Editing a minibinder against an XRE family regulator

The target is an XRE family transcriptional regulator from Burkholderiales, or possibly one domain of it.

Target sequence: MRTLVKDFGLYVRQLREAHAWSQEQLAEFAGLSRSYVSEVERGTVIASLITLDKLACAFGLTAAALLAPRRPQAARDAAPQTAPGSRDEEVTPEACRL

Starting minibinder: NEVEEAAEKLMLMIEEFAEEFREAERRATGPEELEAAERMKKRGEKIFDDISMALIRNMDDEEKKEFMKLMKKLMKKMKKN

Predicted starting complex, target first:
Amino acid sequence: MRTLVKDFGLYVRQLREAHAWSQEQLAEFAGLSRSYVSEVERGTVIASLITLDKLACAFGLTAAALLAPRRPQAARDAAPQTAPGSRDEEVTPEACRL
Amino acid sequence: NEVEEAAEKLMLMIEEFAEEFREAERRATGPEELEAAERMKKRGEKIFDDISMALIRNMDDEEKKEFMKLMKKLMKKMKKN
Repeated sequence: MRTLVKDFGLYVRQLREAHAWSQEQLAEFAGLSRSYVSEVERGTVIASLITLDKLACAFGLTAAALLAPRRPQAARDAAPQTAPGSRDEEVTPEACRL
Repeated sequence: NEVEEAAEKLMLMIEEFAEEFREAERRATGPEELEAAERMKKRGEKIFDDISMALIRNMDDEEKKEFMKLMKKLMKKMKKN
């Protein structure tokens, strides 16, 4: 049980670092607090379904892909943030807060 | 066993979500907050359905049977109090 929570948190941290995001940036993109993101990454709290969905949206993944990563290295290029206009629609905190 | 781990993680997140919903209901002071809690409940139910469907699509027949067995067992455990 605790191992699964820590494994999830480690994967979230790995994805955030692959995007070169700070915890504050991930929190903003997902509509979460930075302290909560830190707790999730450390495995000290269990993310709910809503939190899982918000994190997946921020990373440009499905919630299922975040929950059960079969190809974690493929995700390193899954967020094409350099594309024009992608920040206006896909990565804005408002788009992920809902 | 990756199927078992996925099912257990999903169940943990369902339990956490259920607590969030109950807390939102307890803290609601008016009809707008109660309606927001109901929207959160429906959102969580949709997320659960979407995750379950997506996980099953990536499973072979043996994995699907194992996943459904585990989810049935976990739901039965919750129903038993």

All structures and binding effects here are computed rather than measured, and they could be mistaken.

Trial 1. After the binder edits p.Leu12Ile + p.Ile47Arg, the interface is predicted to be less stable, so the starting design remains the incumbent, the best so far. In the binder's first helix, Ile12 keeps leucine's contacts with target Met1 and Ile46. In the second helix, Arg47 forms a salt bridge with target Asp53 but gives up Leu49 and Ile50, while binder Ile51 loses target Ala64. The lost nonpolar contact may matter, but so may isoleucine's poorer fit to a helix at position 12.

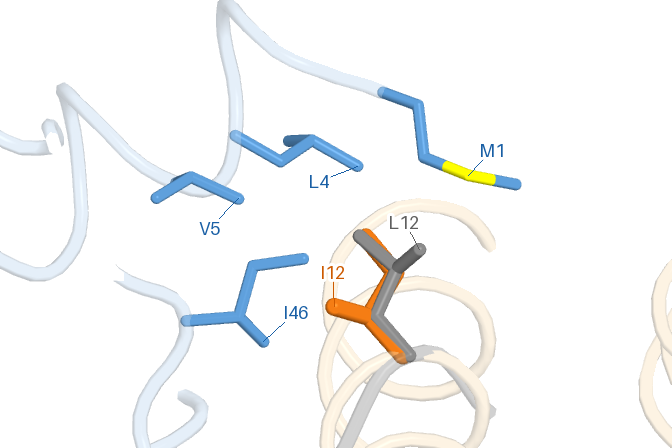
The p.Leu12Ile edit, with the old side chain in gray, the new one in orange, and target Met1, Leu4, Val5 and Ile46 in blue. Throughout, dashed lines are the polar contacts of just the one model drawn; the discussion ignores those that don't recur across predictions.

Trial 2. The predicted affinity of p.Glu5Ile + p.Met13Trp comes out far behind the incumbent's. Both positions lie in the first helix, where Glu5 rests against target Leu4 and Met13 nestles among target Phe8, Ala47, Ser48, Leu49, Leu52 and Leu67. The variant cannot be placed reliably, so its contacts are unknown. A rigid tryptophan may be too bulky for a site that accommodates flexible methionine, though its effect is not isolated.

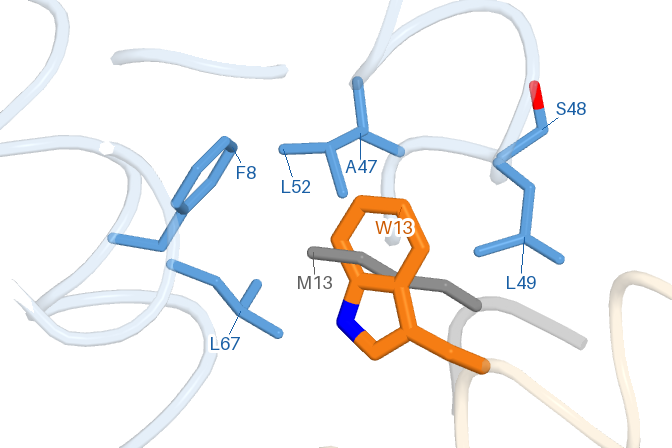
The p.Met13Trp edit among target Phe8, Ala47, Ser48, Leu49, Leu52 and Leu67.

Trial 3. The pair p.Arg43Met + p.Ile47Tyr is predicted to make the binder much less sticky toward the target. In the incumbent's second helix, Arg43 pairs with target Asp53, touches Ile50 and Leu98, and hydrogen-bonds to the Leu98 backbone. Binder Ile47 covers target Leu49, Ile50 and Asp53. No dependable bound structure emerges for the variant. Methionine cannot reproduce arginine's polar bonds, and tyrosine may crowd the space that isoleucine fills.

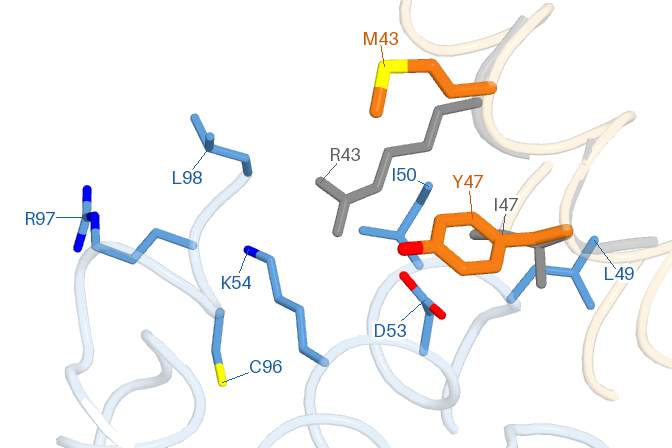
The p.Arg43Met + p.Ile47Tyr variant laid onto the earlier design's pose, near target Leu49, Ile50, Asp53 and Leu98.

Trial 4. The p.Leu12Thr + p.Asn58Met variant is expected to bind far more weakly than the incumbent. Binder Leu12 ordinarily lies against target Met1 and Ile46, whereas Asn58, in the second helix, only grazes target Arg70. The variant's position on the target is too uncertain to read new contacts. Threonine is smaller, more polar and less comfortable in a helix than leucine, which makes position 12 a reasonable suspect without clearing Met58.

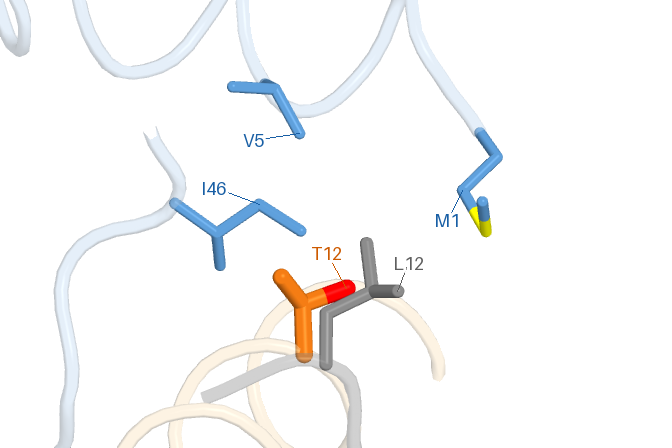
The p.Leu12Thr edit, with the variant laid onto the earlier design's pose beside target Met1, Val5 and Ile46.

Trial 5. Bottom line on p.Ile14Arg + p.Gly44Leu: much poorer predicted binding. In the incumbent, Ile14 meets target Leu49 from the first helix, and Gly44 brushes target Leu49 and Ile50 from the second. The edits bring a charge and extra bulk toward the same greasy patch. Either could disrupt the fit, but the variant yields no trustworthy arrangement in which to check.

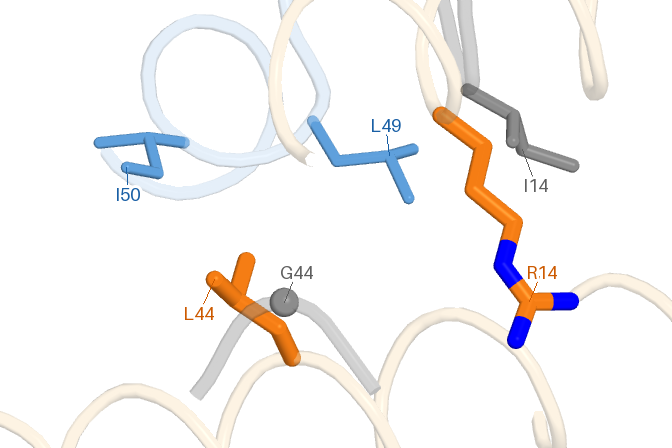
The p.Ile14Arg + p.Gly44Leu edits beside target Leu49 and Ile50.

Trial 6. After p.Gly44Ala + p.Ile47Lys, the modelled interface is about as stable as before, and the incumbent stays. Binder Ala44 only skims target Leu49. Lys47 behaves like the earlier arginine, exchanging contact with target Leu49 and Ile50 for a salt bridge to Asp53. Binder Phe17 also loses target Leu49, and binder Ile51 loses target Ala64. The charge pair, or alanine's preference for helices, may offset these losses.

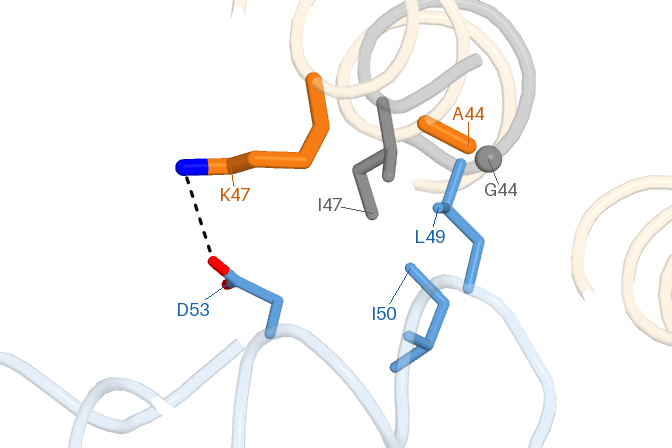
The p.Gly44Ala + p.Ile47Lys edits with target Leu49, Ile50 and Asp53.

Trial 7. Set against the incumbent, the computed affinity of p.Leu12Asn + p.Ile47His falls far behind. Polar side chains replace two hydrophobic ones, the first facing target Met1 and Ile46, the second facing target Leu49, Ile50 and Asp53. The prediction settles on no convincing complex. Burying polar groups without suitable partners is costly, and that could apply at either site.

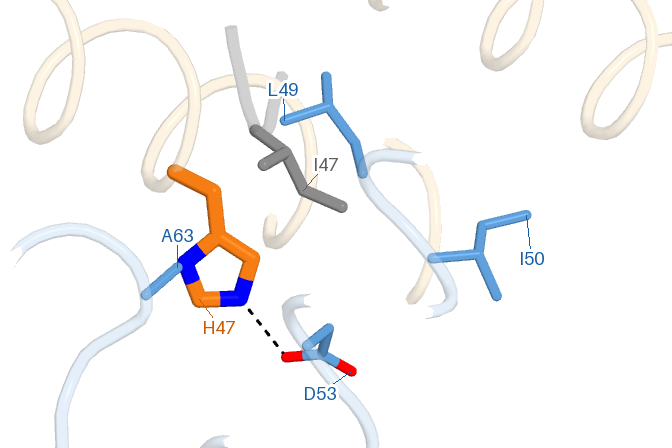
The p.Ile47His edit near target Leu49, Ile50, Asp53 and Ala63.

Trial 8. Together, p.Phe17Trp + p.Ala54Gly are predicted to make the binder stickier, and both enter the new incumbent. In the first helix, Trp17 covers target Leu49 and Ile50 as phenylalanine does, but with a broader ring system. Position 54, in the second helix, stays at the fringe of target Ala64, and binder Ile51 gains contact with target Leu52. Fuller coverage of the hydrophobic patch is a plausible explanation, although glycine may also let the helix settle differently.

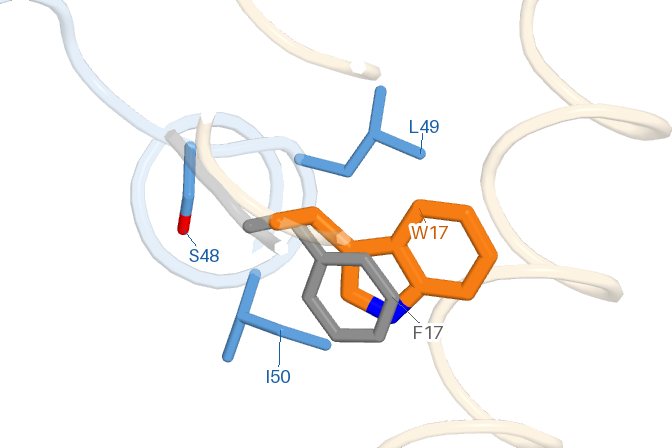
The p.Phe17Trp edit beside target Ser48, Leu49 and Ile50.

Trial 9. The p.Ala6Leu + p.Lys46Arg variant is expected to bind more strongly and becomes the incumbent. In the first helix, Ala6 hardly reaches target Leu67 and Ala68, whereas leucine sits against both. Position 46, in the second helix, has no lasting target contact before or after. Target Arg71 gains a salt bridge with binder Glu2 and a hydrogen bond with the backbone of binder Asn58. Meanwhile, Glu2 leaves target Arg70, and binder Arg43 loses its salt bridge to target Asp53. Leucine's reach is the likelier benefit, though it is not tested alone.

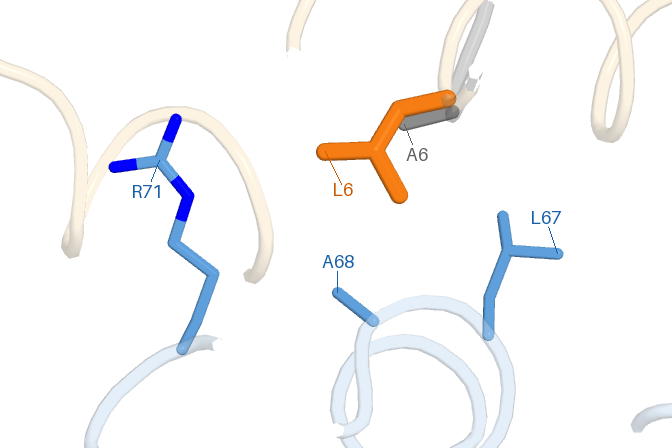
The p.Ala6Leu edit with target Leu67, Ala68 and Arg71.

Trial 10. Bottom line on p.Glu5Pro + p.Arg43Trp: poorer predicted binding. Binder Glu5 touches target Leu4 and pairs with Arg70, but proline retains only a faint contact with Leu4. Trp43 keeps target Ile50, trades Leu98 for Lys54, and removes a positive charge near that lysine. Target Arg71 loses its bonds to binder Glu2, Asn58 and Glu63. Proline lacks a backbone amide hydrogen and may distort the start of the first helix, which could account for those wider losses.

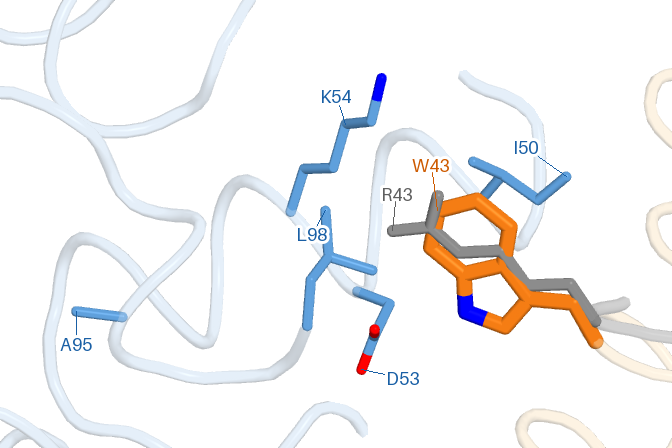
The p.Arg43Trp edit near target Ile50, Asp53, Lys54 and Leu98.

Trial 11. The interface after p.Leu6Ala + p.Leu10Tyr is predicted to be less stable. Restoring alanine leaves target Leu67 and Ala68 almost out of reach of position 6. One helical turn along, Tyr10 keeps leucine's contact with target Leu67 and adds Leu49, yet the bonds from binder Glu2, Asn58 and Glu63 to target Arg71 disappear again. This supports a role for Leu6, although tyrosine may carry its own cost.

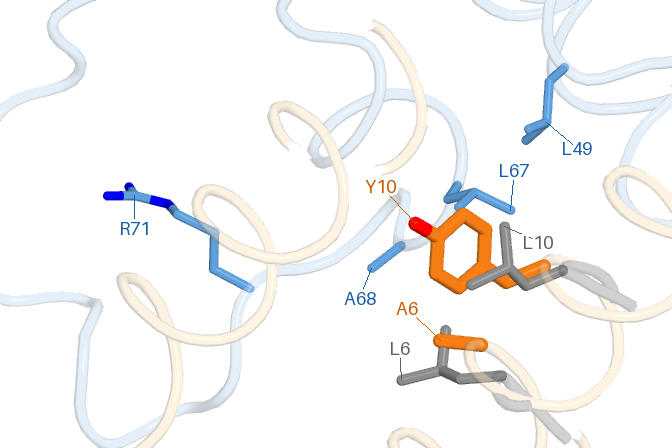
The p.Leu6Ala + p.Leu10Tyr edits with target Leu49, Leu67, Ala68 and Arg71.

Trial 12. The predicted affinity of p.Ile14Tyr + p.Met78Phe comes out ahead, and both edits are carried forward. Tyr14 leans on target Leu49, as isoleucine does, while position 78 in the third helix makes no consistent target contact in either form. Binder Glu16 loses target Ala47. These contacts do not explain the gain. The aromatic rings might cover Leu49 better or firm up the binder's own fold.

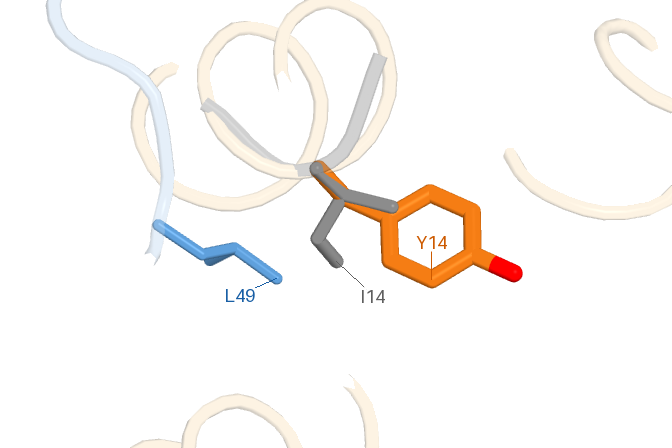
The p.Ile14Tyr edit beside target Leu49.

Trial 13. The pair p.Ile47Val + p.Ile51Thr renders the modelled binder stickier, giving a new incumbent. Both edits trim side chains on the second helix. Val47 keeps target Leu49 and Asp53 but releases Ile50, and Thr51 keeps target Ala63 while exchanging Leu52 for Ala64. Both preserve isoleucine's branching near the backbone with less bulk, so the helix may seat more comfortably. Their separate contributions are unknown.

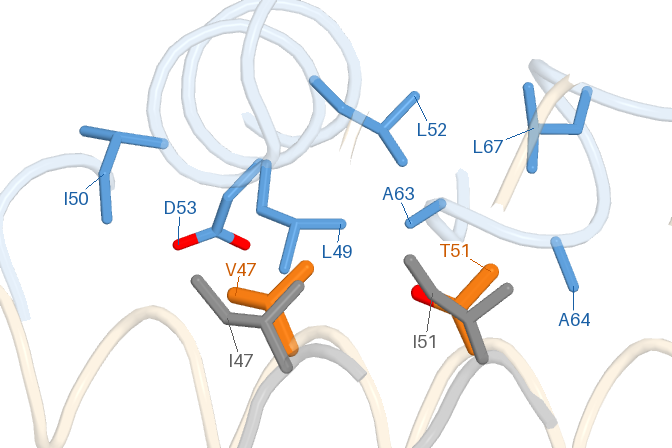
The p.Ile47Val + p.Ile51Thr edits among target Leu49, Ile50, Leu52, Asp53, Ala63 and Ala64.

Trial 14. The p.Glu16Ala + p.Arg43Trp variant is expected to bind far more weakly. In this incumbent, Arg43 touches target Ile50, Lys54 and Leu98, pairs once more with Asp53, and hydrogen-bonds to the Arg97 backbone. Tryptophan retains Ile50 and Lys54 and offers Asp53 a hydrogen bond instead, while binder Met40 gains target Ile50. In the first helix, Ala16 still meets target Ile46 and Ser48. The contacts leave the size of the drop unexplained, but alanine may cover that surface less well than glutamate.

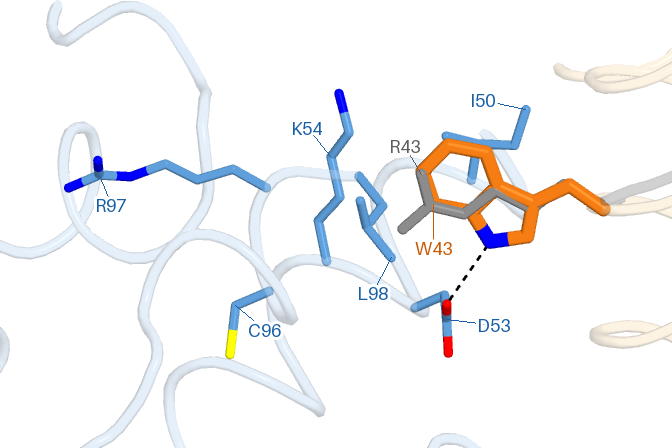
The p.Arg43Trp edit with target Ile50, Asp53, Lys54, Arg97 and Leu98.

Trial 15. Bottom line on p.Glu2Pro + p.Met13Gln: much poorer computed binding. Pro2 abandons the salt bridge to target Arg71, which also loses binder Asn58 and Glu63. Gln13 keeps target Ser48 and Leu49 but loses Phe8, Ala47, Leu52 and Leu67, along with the backbone hydrogen bond to Leu49. Binder Leu12 slips off target Met1. Glutamine is close to methionine in length, so its polarity probably explains the retreat from this site, though both edits may hurt.

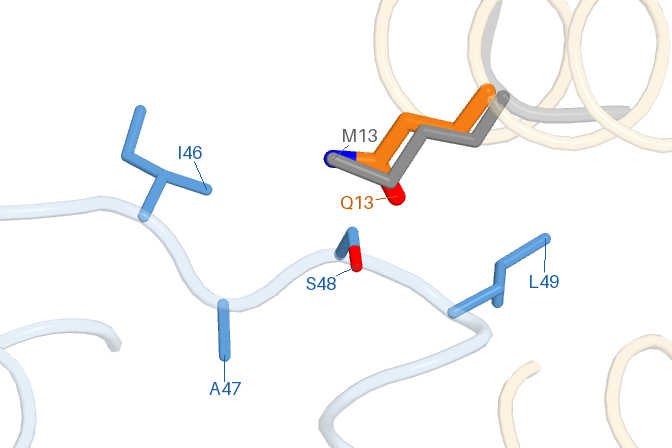
The p.Met13Gln edit, with the old binder laid onto the new pose near target Ile46, Ala47, Ser48 and Leu49.

Trial 16. After p.Glu5Asp + p.Glu16Asp, the interface is predicted to be far less stable. Each edit preserves the charge and shortens the side chain by one carbon. Asp5 still touches target Leu4, but Asp16 loses target Ile46 and retains only Ser48, which binder Met13 no longer contacts. Reach at position 16 appears to matter, consistent with trial 14. Aspartate also favors helices less than glutamate, so the pair may weaken the first helix.

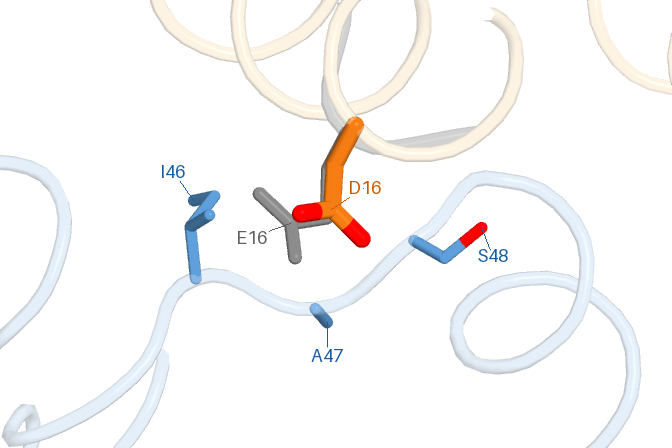
The p.Glu16Asp edit beside target Ile46, Ala47 and Ser48.

Trial 17. The computed affinity of p.Lys9Met + p.Arg43Trp comes out about even, leaving the incumbent in place. In the first helix, Met9 keeps target Leu4 and gains Val5 and Phe8, but gives up lysine's contact with Leu67 and the hydrogen bond to its backbone. Trp43 lies against target Ile50, Lys54 and Arg97, with a hydrogen bond replacing the Asp53 salt bridge. New packing may roughly balance the lost polar bonds.

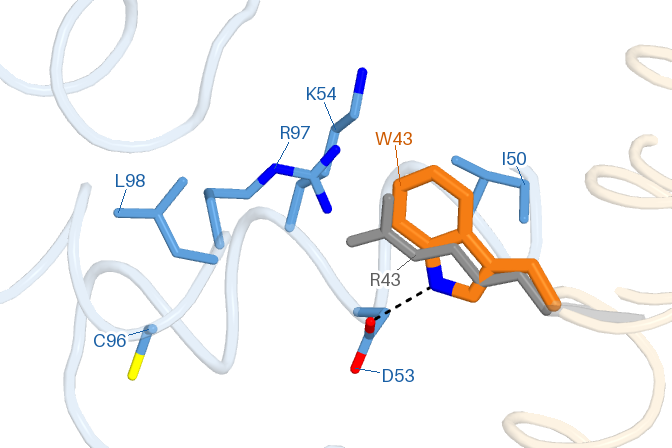
The p.Arg43Trp edit among target Ile50, Asp53, Lys54, Cys96, Arg97 and Leu98.

Trial 18. The pair p.Arg43Trp + p.Asp49Arg is predicted to leave the binder about as sticky as before, and neither edit is kept. Binder position 49, in the second helix, has no persistent target contact with either charge. Trp43 again touches target Ile50 and Lys54 and hydrogen-bonds to Asp53. Relief from repulsion with Lys54 may compensate for the missing salt bridge. Tryptophan thus looks tolerable here, pointing toward Pro5 and Ala16 as the main liabilities in trials 10 and 14.

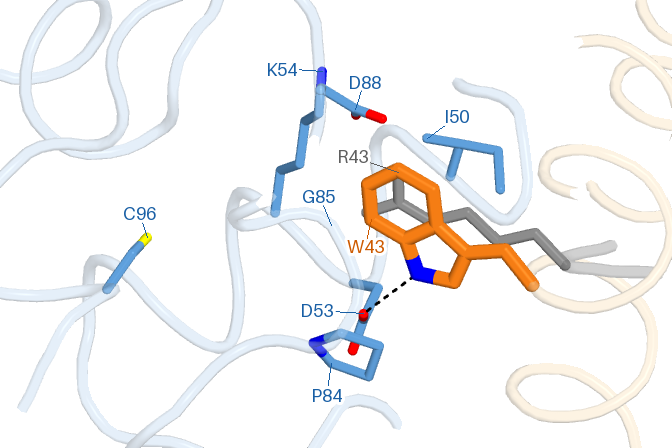
The p.Arg43Trp edit with target Ile50, Asp53, Lys54, Pro84 and Asp88.

Trial 19. The p.Glu2Tyr + p.Glu16Tyr variant is expected to bind more weakly than the incumbent. Tyr2 rests against target Arg71 and Pro72 but cannot form glutamate's salt bridge to Arg71. Tyr16 preserves the contacts with target Ile46 and Ser48. The missing charge pair is the most visible candidate for the decline, although a ring at position 16 may also fit less well.

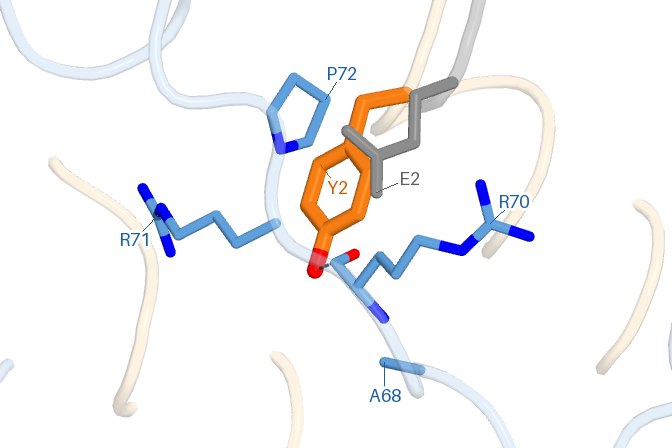
The p.Glu2Tyr edit near target Ala68, Arg70, Arg71 and Pro72.

The best design overall is the incumbent from trial 13, which is predicted to bind far better than the start and has a confidently modelled interface. It carries p.Ala6Leu + p.Ile14Tyr + p.Phe17Trp + p.Lys46Arg + p.Ile47Val + p.Ile51Thr + p.Ala54Gly + p.Met78Phe.

Final sequence: NEVEELAEKLMLMYEEWAEEFREAERRATGPEELEAAERMKKRGERVFDDTSMGLIRNMDDEEKKEFMKLMKKLMKKFKKN

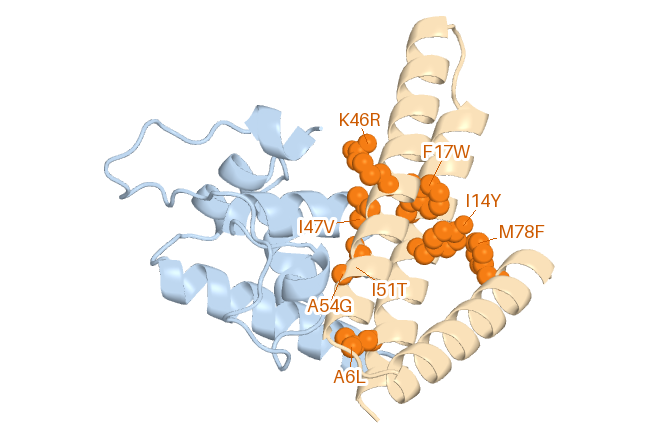
The whole final complex, with the target in pale blue, the binder in pale orange, and side chains that differ from the start as orange spheres.

The predictions favor a binder that covers the target's hydrophobic surface around Leu49, Ile50, Leu52 and Leu67. Flexible, nonpolar Met13 sits at the center of the binder's face, supported by aromatic rings at 14 and 17 and leucines at 6, 10 and 12. On the second helix, compact branched side chains are favored at 47 and 51. Because the edits come in pairs, these individual preferences remain inferences.

Around that center, the favored binder keeps Glu16, long enough to span target Ile46 and Ser48, and holds target Arg71 through Glu2, Glu63 and the Asn58 backbone. Binder position 43 appears to accept arginine or tryptophan, each able to touch target Ile50 and bond to Asp53. In the final model, binder Arg46 also reaches the backbone of target Leu98.

The predictions argue against polar replacements at binder positions 12 and 13, tryptophan at 13, shorter side chains at 16, rings at 47, proline early in the first helix, and a charge at 14 combined with bulk at 44. A positive charge at 47 reaches target Asp53 but gives up hydrophobic contact, and brings no predicted gain in either pairing tried.